Scientist: A lone phenylalanine lies among the charged and small side chains of a helical patch on our target, the antibiotic biosynthesis monooxygenase from a candidate division Zixibacteria bacterium.

The target sequence is: MMIPIIIRHKVNDYTSWKTEFDAFAETRKSSGEKSYRILHPSTDPNDLVLLFEWESTEKAETFLRSPELKAAMERAGVAEEPQVEFFKQVDFGKV

The starting minibinder, 89 residues long, is: DNFLTLEEFRKAALAALDDLIELLEEVKGNPEYMSREDAESLYNFAKLLRRRAEKAKDHKRLRAIMRAHASVLSYTKKQIKKAKERANQ

Predicted complex (target, then binder):
């Protein structure tokens, strides 16, 4: 039912970016976000990998091209154009 | 801050959002500033922020709303400025 999305981009300052990310949470939820996980490689804490679960591909694409998201990213200090990829979940499990 | 009550903050937030909505109404009528699709999206988003401000239960929610307001306002003003610079040269 939910669509996995991975977004990768660098930020100028994680703490400042996270403040804006948290402030945008209601908007992401109303646009179709169900959950998030934030990762970074051990070697670069500003190189963020965002793992989202979204309601649908269509809602995610609408949100990702929205000017309100663009405005928010500019304020949040996203340093480069985000790389975005959509996935289909083929399995999951607990061990 | 700690000197504004929730209701004082709400009133200020609603006034700021009304001003933003008025600006975006003007922008919707002027495609040189931004596409009609983008202007309509920002307008609808500002109206949503206003509805959230009316219902916000605490200062934290109003602060988040006002951060989003600031982002949209700054972006909109930047687009207007760029359009006026194009018109001059």
């Amino acid at each position: 039912m939910m669509i996995p999305i991975i977004i990768r981009h660098k930020v100028n300052d994680y703490t400042s970016w996270k403040t804006e990310f948290d402030a945008f949470a209601e908007t992401r939820k109303s646009s179709g976000e169900k959950s998030y996980r934030i990762l970074h490689p051990s070697t670069d804490p500003n190189d963020l990998v965002l793992l989202f679960e979204w309601e649908s591909t269509e809602k995610a694409e609408t949100f990702l091209r929205s000017p309100e998201l663009k405005a928010a990213m500019e304020r949040a200090g996203v340093a480069e154009e985000p790389q975005v990829e959509f996935f289909k979940q083929v399995d999951f499990g607990k061990v | 801050d700690n000197f504004l009550t929730l209701e004082e903050f709400r009133k200020a937030a609603l006034a700021a959002l009304d001003d933003l909505i008025e600006l975006l109404e003007e922008v919707k009528g002027n495609p040189e500033y931004m596409s009609r699709e983008d202007a309509e999206s920002l307008y609808n988003f500002a109206k949503l922020l206003r509805r959230r401000a009316e219902k916000a239960k605490d200062h934290k929610r109003l602060r988040a709303i006002m951060r989003a307001h600031a982002s949209v306002l700054s972006y909109t003003k930047k687009q207007i400025k760029k359009a006026k610079e194009r018109a001059n040269q």

How should I read each change to the binder?

Colleague: As a comparison with the template, the best design so far. Every structure and outcome here is computed; none is measured.

Scientist: The first step is F45D/S71N. Phe45, on binder helix 2, rests against target Phe24, Thr27 and Glu68, while Ser71, on helix 3, meets target Ala71 and Arg75. What happens?

Colleague: The pair is predicted to impair binding severely, and no reliable complex emerges. Swapping an aromatic ring for an acid beside target Glu68 may be costly, but either change could be responsible.

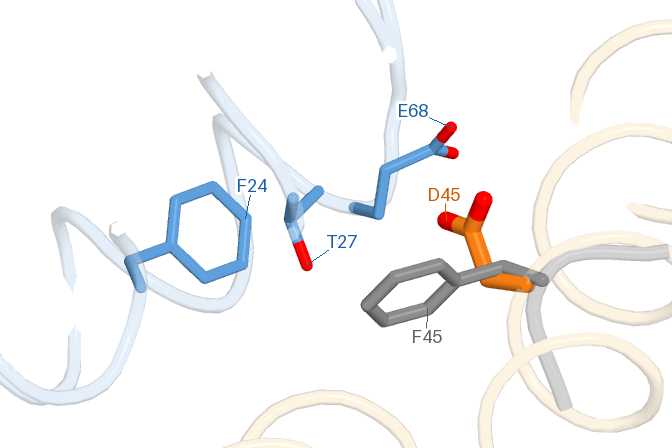
F45D overlaid on the template's pose near target Phe24, Thr27 and Glu68, with the old side chain gray, the new orange and target residues blue. Each close-up shows one of several predicted models, with close polar atoms joined by dashes; only those that persist from model to model count as bonds in the text.

Scientist: And N2D/K78R? Binder Asn2 is in a loop without lasting target contact; Lys78, on helix 3, forms a salt bridge with target Glu74.

Colleague: This design is predicted to bind more tightly and becomes the template. Arg78 keeps the bridge, and Asp2 stays uninvolved. Arginine's broader charged group may suit the glutamate, though its effect isn't isolated.

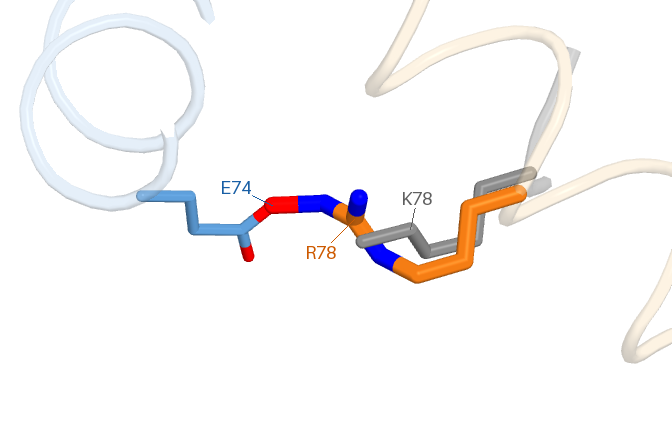
K78R beside target Glu74.

Scientist: What about R52E/Y75F? Arg52, on binder helix 2, bridges to target Glu26 and hydrogen-bonds to Thr27 and Ser30. Tyr75, on binder helix 3, lies against target Lys70, Ala71 and Glu74.

Colleague: Weaker binding is predicted. Phe75 keeps the tyrosine's partners, but Glu52 disengages, and binder Arg61 now touches target Glu26. Replacing a charge pair with facing acids probably hurts.

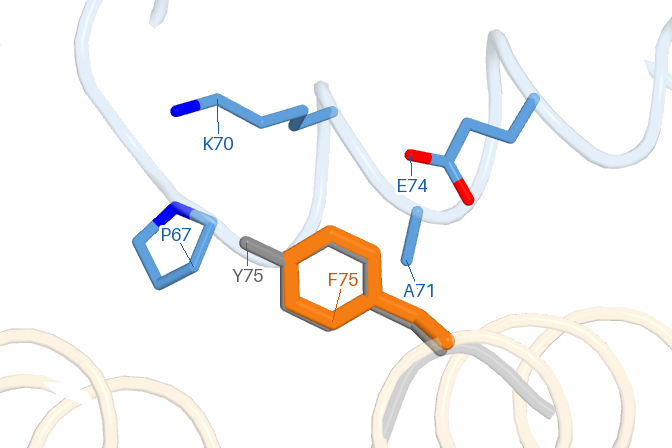
Y75F with target Pro67, Lys70, Ala71 and Glu74.

Scientist: R52A/S71F replaces that same arginine and the serine against target Ala71 and Arg75. The result?

Colleague: It is predicted to bind far more weakly, with no dependable placement. Alanine cannot make arginine's polar bonds, and phenylalanine may crowd the serine's space.

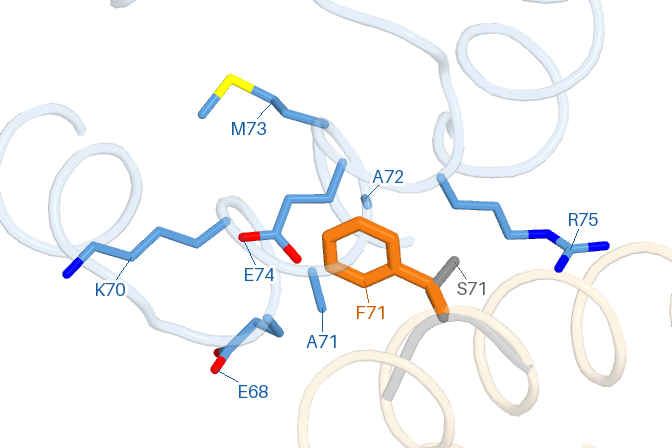
S71F on the template's pose, with target Glu68 and Lys70 through Arg75.

Scientist: How does F45N/R52H fare? It replaces both the ring on target Phe24, Thr27 and Glu68 and the arginine paired with target Glu26.

Colleague: It is predicted to impair binding greatly. Asn45 hydrogen-bonds to target Thr27 and touches Glu68 but loses Phe24; binder His52 hydrogen-bonds to target Glu26. Binder Leu48 and Tyr75 pick up target Ser30 and Pro67, respectively. These contacts apparently cannot replace the ring and salt bridge.

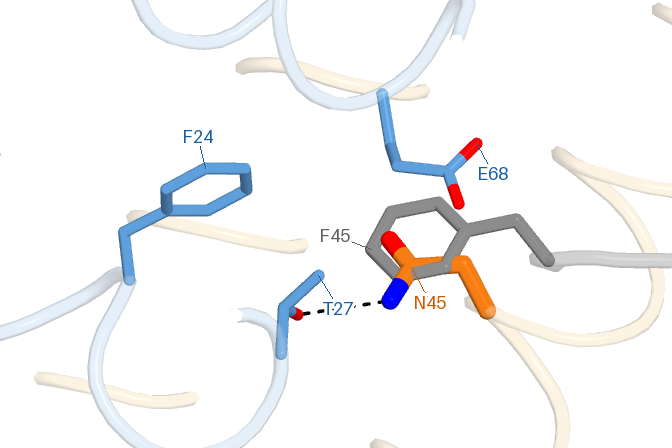
F45N with target Phe24, Thr27 and Glu68.

Scientist: And R67H? Arg67, on binder helix 3, bridges to target Glu20 and touches Ala23, but sits near the target's like-charged Arg75.

Colleague: The variant is predicted to bind more weakly. His67 still touches target Glu20 and Ala23, with a hydrogen bond replacing the salt bridge. Histidine is mostly neutral, so the lost attraction probably outweighs any relief from repulsion.

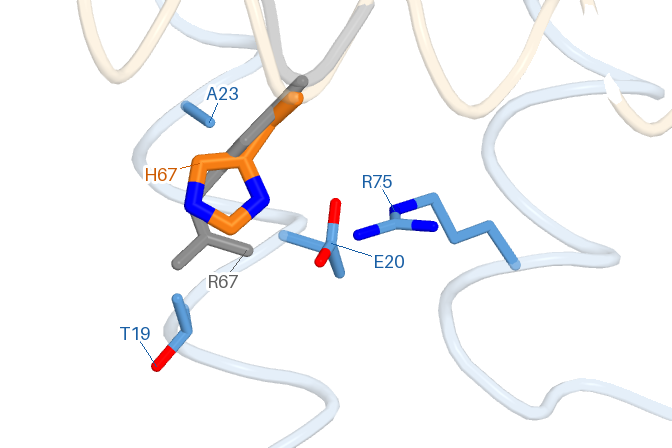
R67H among target Thr19, Glu20, Ala23 and Arg75.

Scientist: F45L changes only the ring against target Phe24, Thr27 and Glu68. What follows?

Colleague: Predicted binding is much weaker, and the binder finds no convincing position. Leucine is hydrophobic too, so greasiness alone seems insufficient.

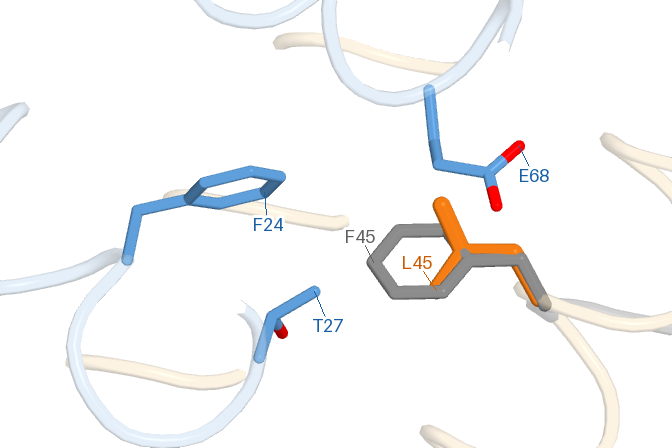
F45L on the template's pose, with target Phe24, Thr27 and Glu68.

Scientist: And F45V, at the same contacts?

Colleague: It too is predicted to impair binding severely, leaving the arrangement uncertain. Short, branched valine presumably lacks the ring's reach and flat face.

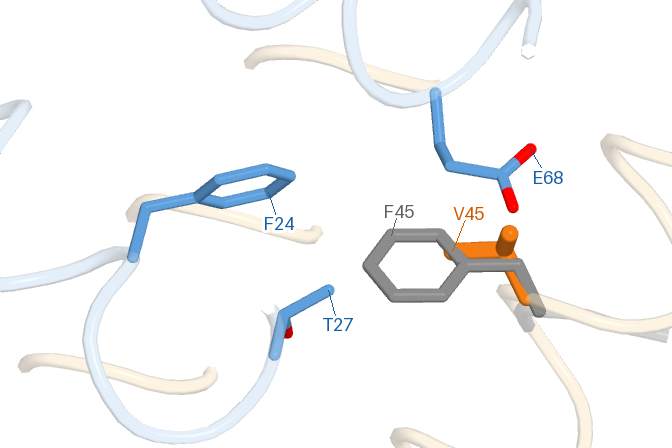
F45V on the template's pose, with target Phe24, Thr27 and Glu68.

Scientist: A87R alters an alanine near the end of binder helix 3, with no stable target contact. Its effect?

Colleague: Predicted binding is essentially unchanged, so the template stays. Arg87 finds no target partner either, which likely explains why.

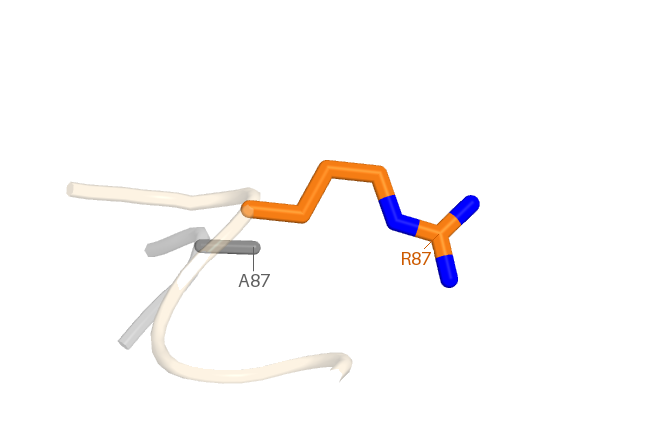
A87R, with no target residue close enough to show.

Scientist: What of F3H/L23F? Binder Phe3 is in a loop and Leu23 on helix 1; neither steadily touches the target.

Colleague: Together they are predicted to improve binding, and both enter the template. Neither new residue engages the target, so the contacts don't explain the gain.

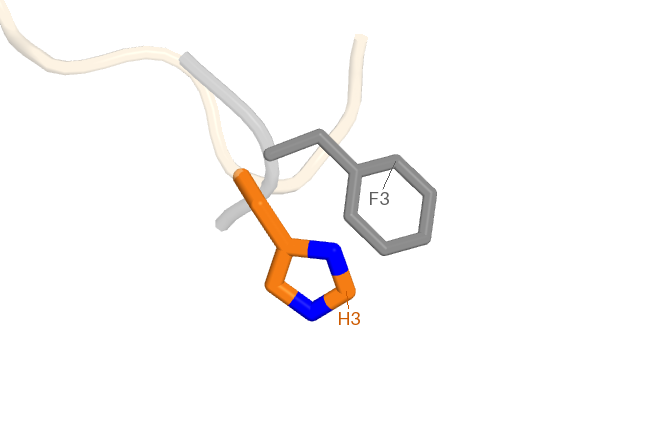
F3H, with no target residue in range.

Scientist: Next is A64V/R78S. On binder helix 3, Ala64 touches target Ala23, and Arg78 pairs with target Glu74.

Colleague: That design is predicted to bind far more weakly. Val64 keeps its contact, but Ser78 loses the bridge, and binder Arg67 slips off target Ala23. Lost charge and added bulk may both contribute.

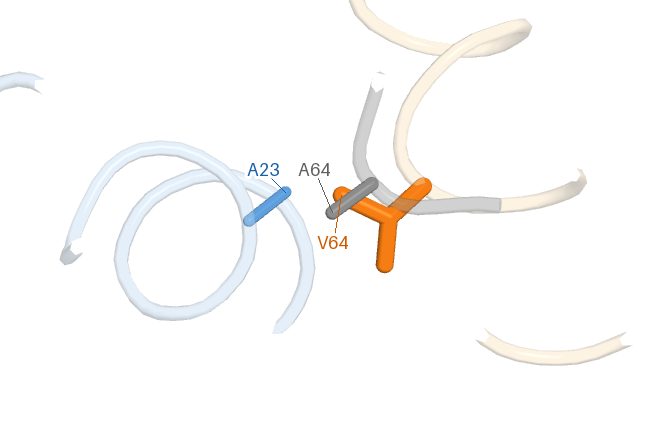
A64V beside target Ala23.

Scientist: And F45S/S71Q? In this template, binder Phe45 meets target Thr27 and Glu68, and binder Ser71 meets target Ala71 and Arg75.

Colleague: A large loss of binding is predicted, with no trustworthy complex to inspect. Losing the ring could suffice, so glutamine's share is unknown.

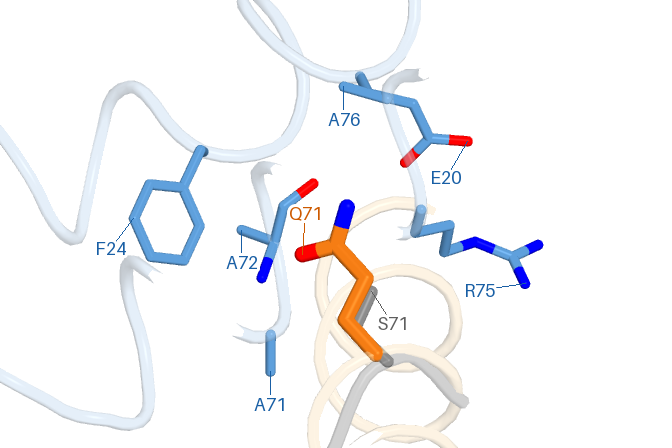
S71Q on the template's pose, with target Glu20, Phe24, Ala71, Ala72, Arg75 and Ala76.

Scientist: L42F/R52N changes the helix 2 leucine against target Pro67 and Glu68, plus the arginine reaching target Glu26, Thr27 and Ser30. What happens?

Colleague: This step is predicted to impair binding sharply. Phe42 adds a contact with target Ala71, but Asn52 holds nothing steadily, probably because it is short and uncharged.

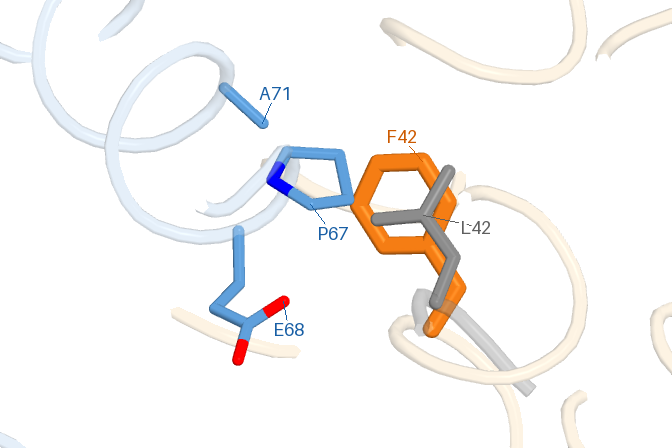
L42F with target Pro67, Glu68 and Ala71.

Scientist: How about K11Q, at a helix 1 lysine without a regular target partner?

Colleague: It is predicted to bind about as well, and the template stands. Gln11 also stays off the target, suggesting this charge matters little.

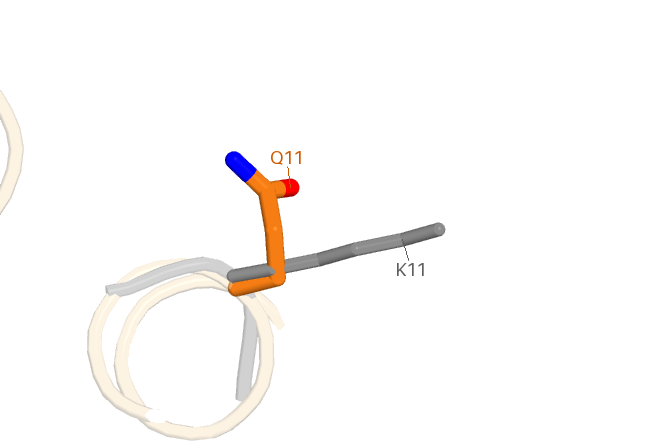
K11Q, with no target residue near enough to draw.

Scientist: And A68N, at a helix 3 alanine that also lacks a regular target partner?

Colleague: Tighter binding is predicted, and the template takes the change. Asn68 hydrogen-bonds to the backbone of target Ala23. Binder Arg67 gains target Thr19, and binder Ala70 regains its starting contact with target Arg75. The amide likely supplies an anchor that a methyl group cannot.

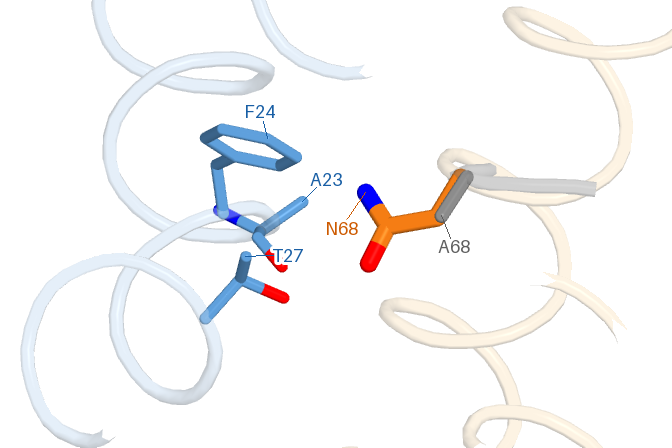
A68N with target Ala23, Phe24 and Thr27.

Scientist: R52M/A64F replaces the arginine bridging to target Glu26 and the alanine on target Ala23. How does it compare?

Colleague: It is predicted to bind much more weakly. Met52 touches target Glu26 without polar bonds, while binder Arg61 takes up a bridge there. Phe64 spans target Asp22 and Ala23, and binder Ala70 loses target Arg75. The substitute bridge apparently cannot offset the lost bonds, the extra bulk, or both.

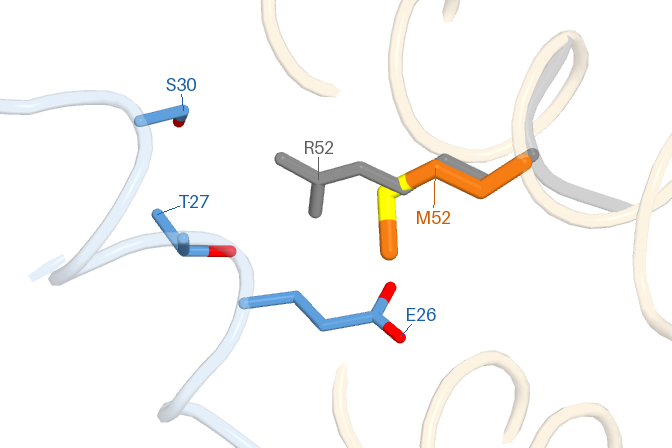
R52M with target Glu26, Thr27 and Ser30.

Scientist: What about D38E/A70S? Asp38, on binder helix 2, touches target Pro67; Ala70, on helix 3, touches target Arg75.

Colleague: The pair is predicted to impair binding. Glu38 keeps its contact, while Ser70 only grazes the arginine. Looser packing there may contribute, though the changes aren't separated.

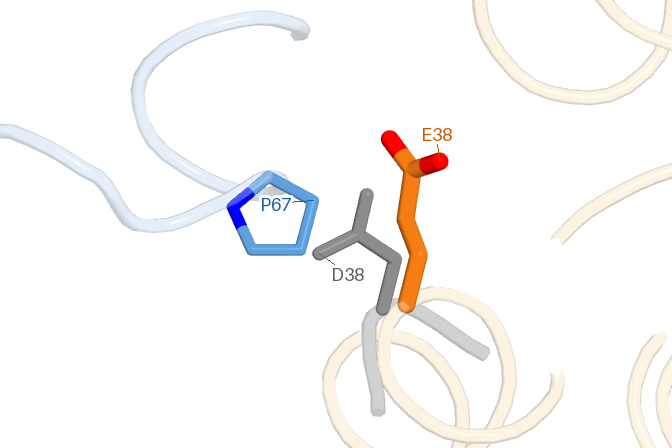
D38E beside target Pro67.

Scientist: And L42A/Y75W? The leucine lies on target Pro67 and Glu68, the tyrosine on target Lys70, Ala71 and Glu74.

Colleague: Far weaker binding is predicted, without a credible docking arrangement. Alanine may leave a gap, and tryptophan may be too large.

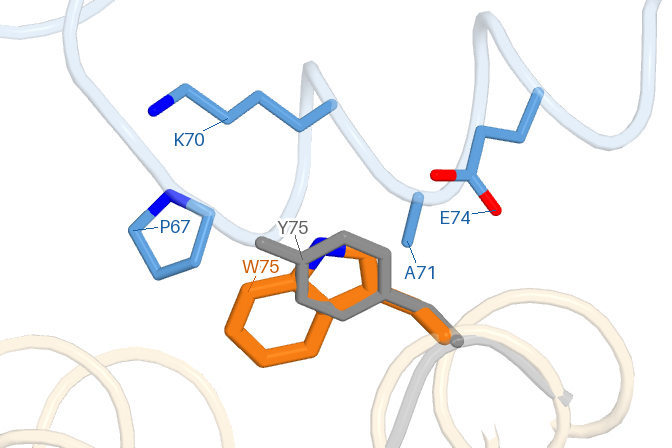
Y75W on the template's pose, with target Pro67, Lys70, Ala71 and Glu74.

Scientist: Which design comes out best?

Colleague: The template carrying N2D/F3H/L23F/A68N/K78R, which is predicted to bind far more tightly than the start, with a confidently modelled interface.

Its sequence is: DDHLTLEEFRKAALAALDDLIEFLEEVKGNPEYMSREDAESLYNFAKLLRRRAEKAKDHKRLRAIMRNHASVLSYTKRQIKKAKERANQ

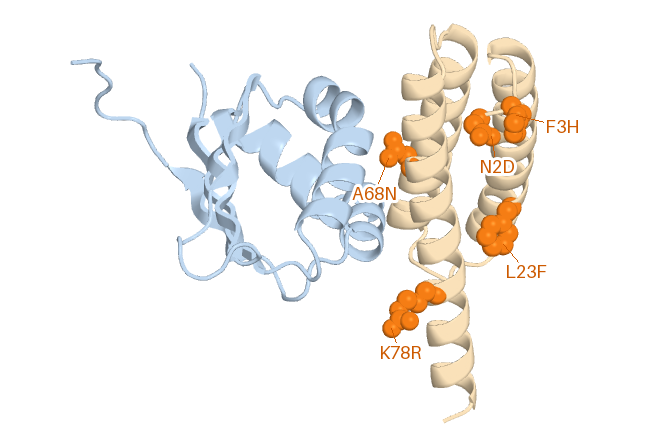
The final complex, with the target pale blue, the binder pale orange and side chains differing from the start as orange spheres.

Scientist: So what does this target want from a binder?

Colleague: The predictions favor a close-fitting face on binder helices 2 and 3, edged with positive charges. They favor phenylalanine at binder position 45, against target Phe24, Thr27 and Glu68, where even leucine and valine fall far short. They favor asparagine at binder position 68, reaching the backbone of target Ala23, and arginines at binder positions 52, 67 and 78, facing target Glu26, Glu20 and Glu74. Only Arg67 is tested alone, and in the final model Arg78 touches its glutamate without a salt bridge.

More tentatively, since the evidence comes from paired changes, they favor keeping binder Leu42 and Tyr75 for packing, and Ala64, Ala70 and Ser71 as small close contacts. They argue against removing the ring at position 45, neutralizing or reversing those arginines, or enlarging the small residues, even when a substitution brings new contacts.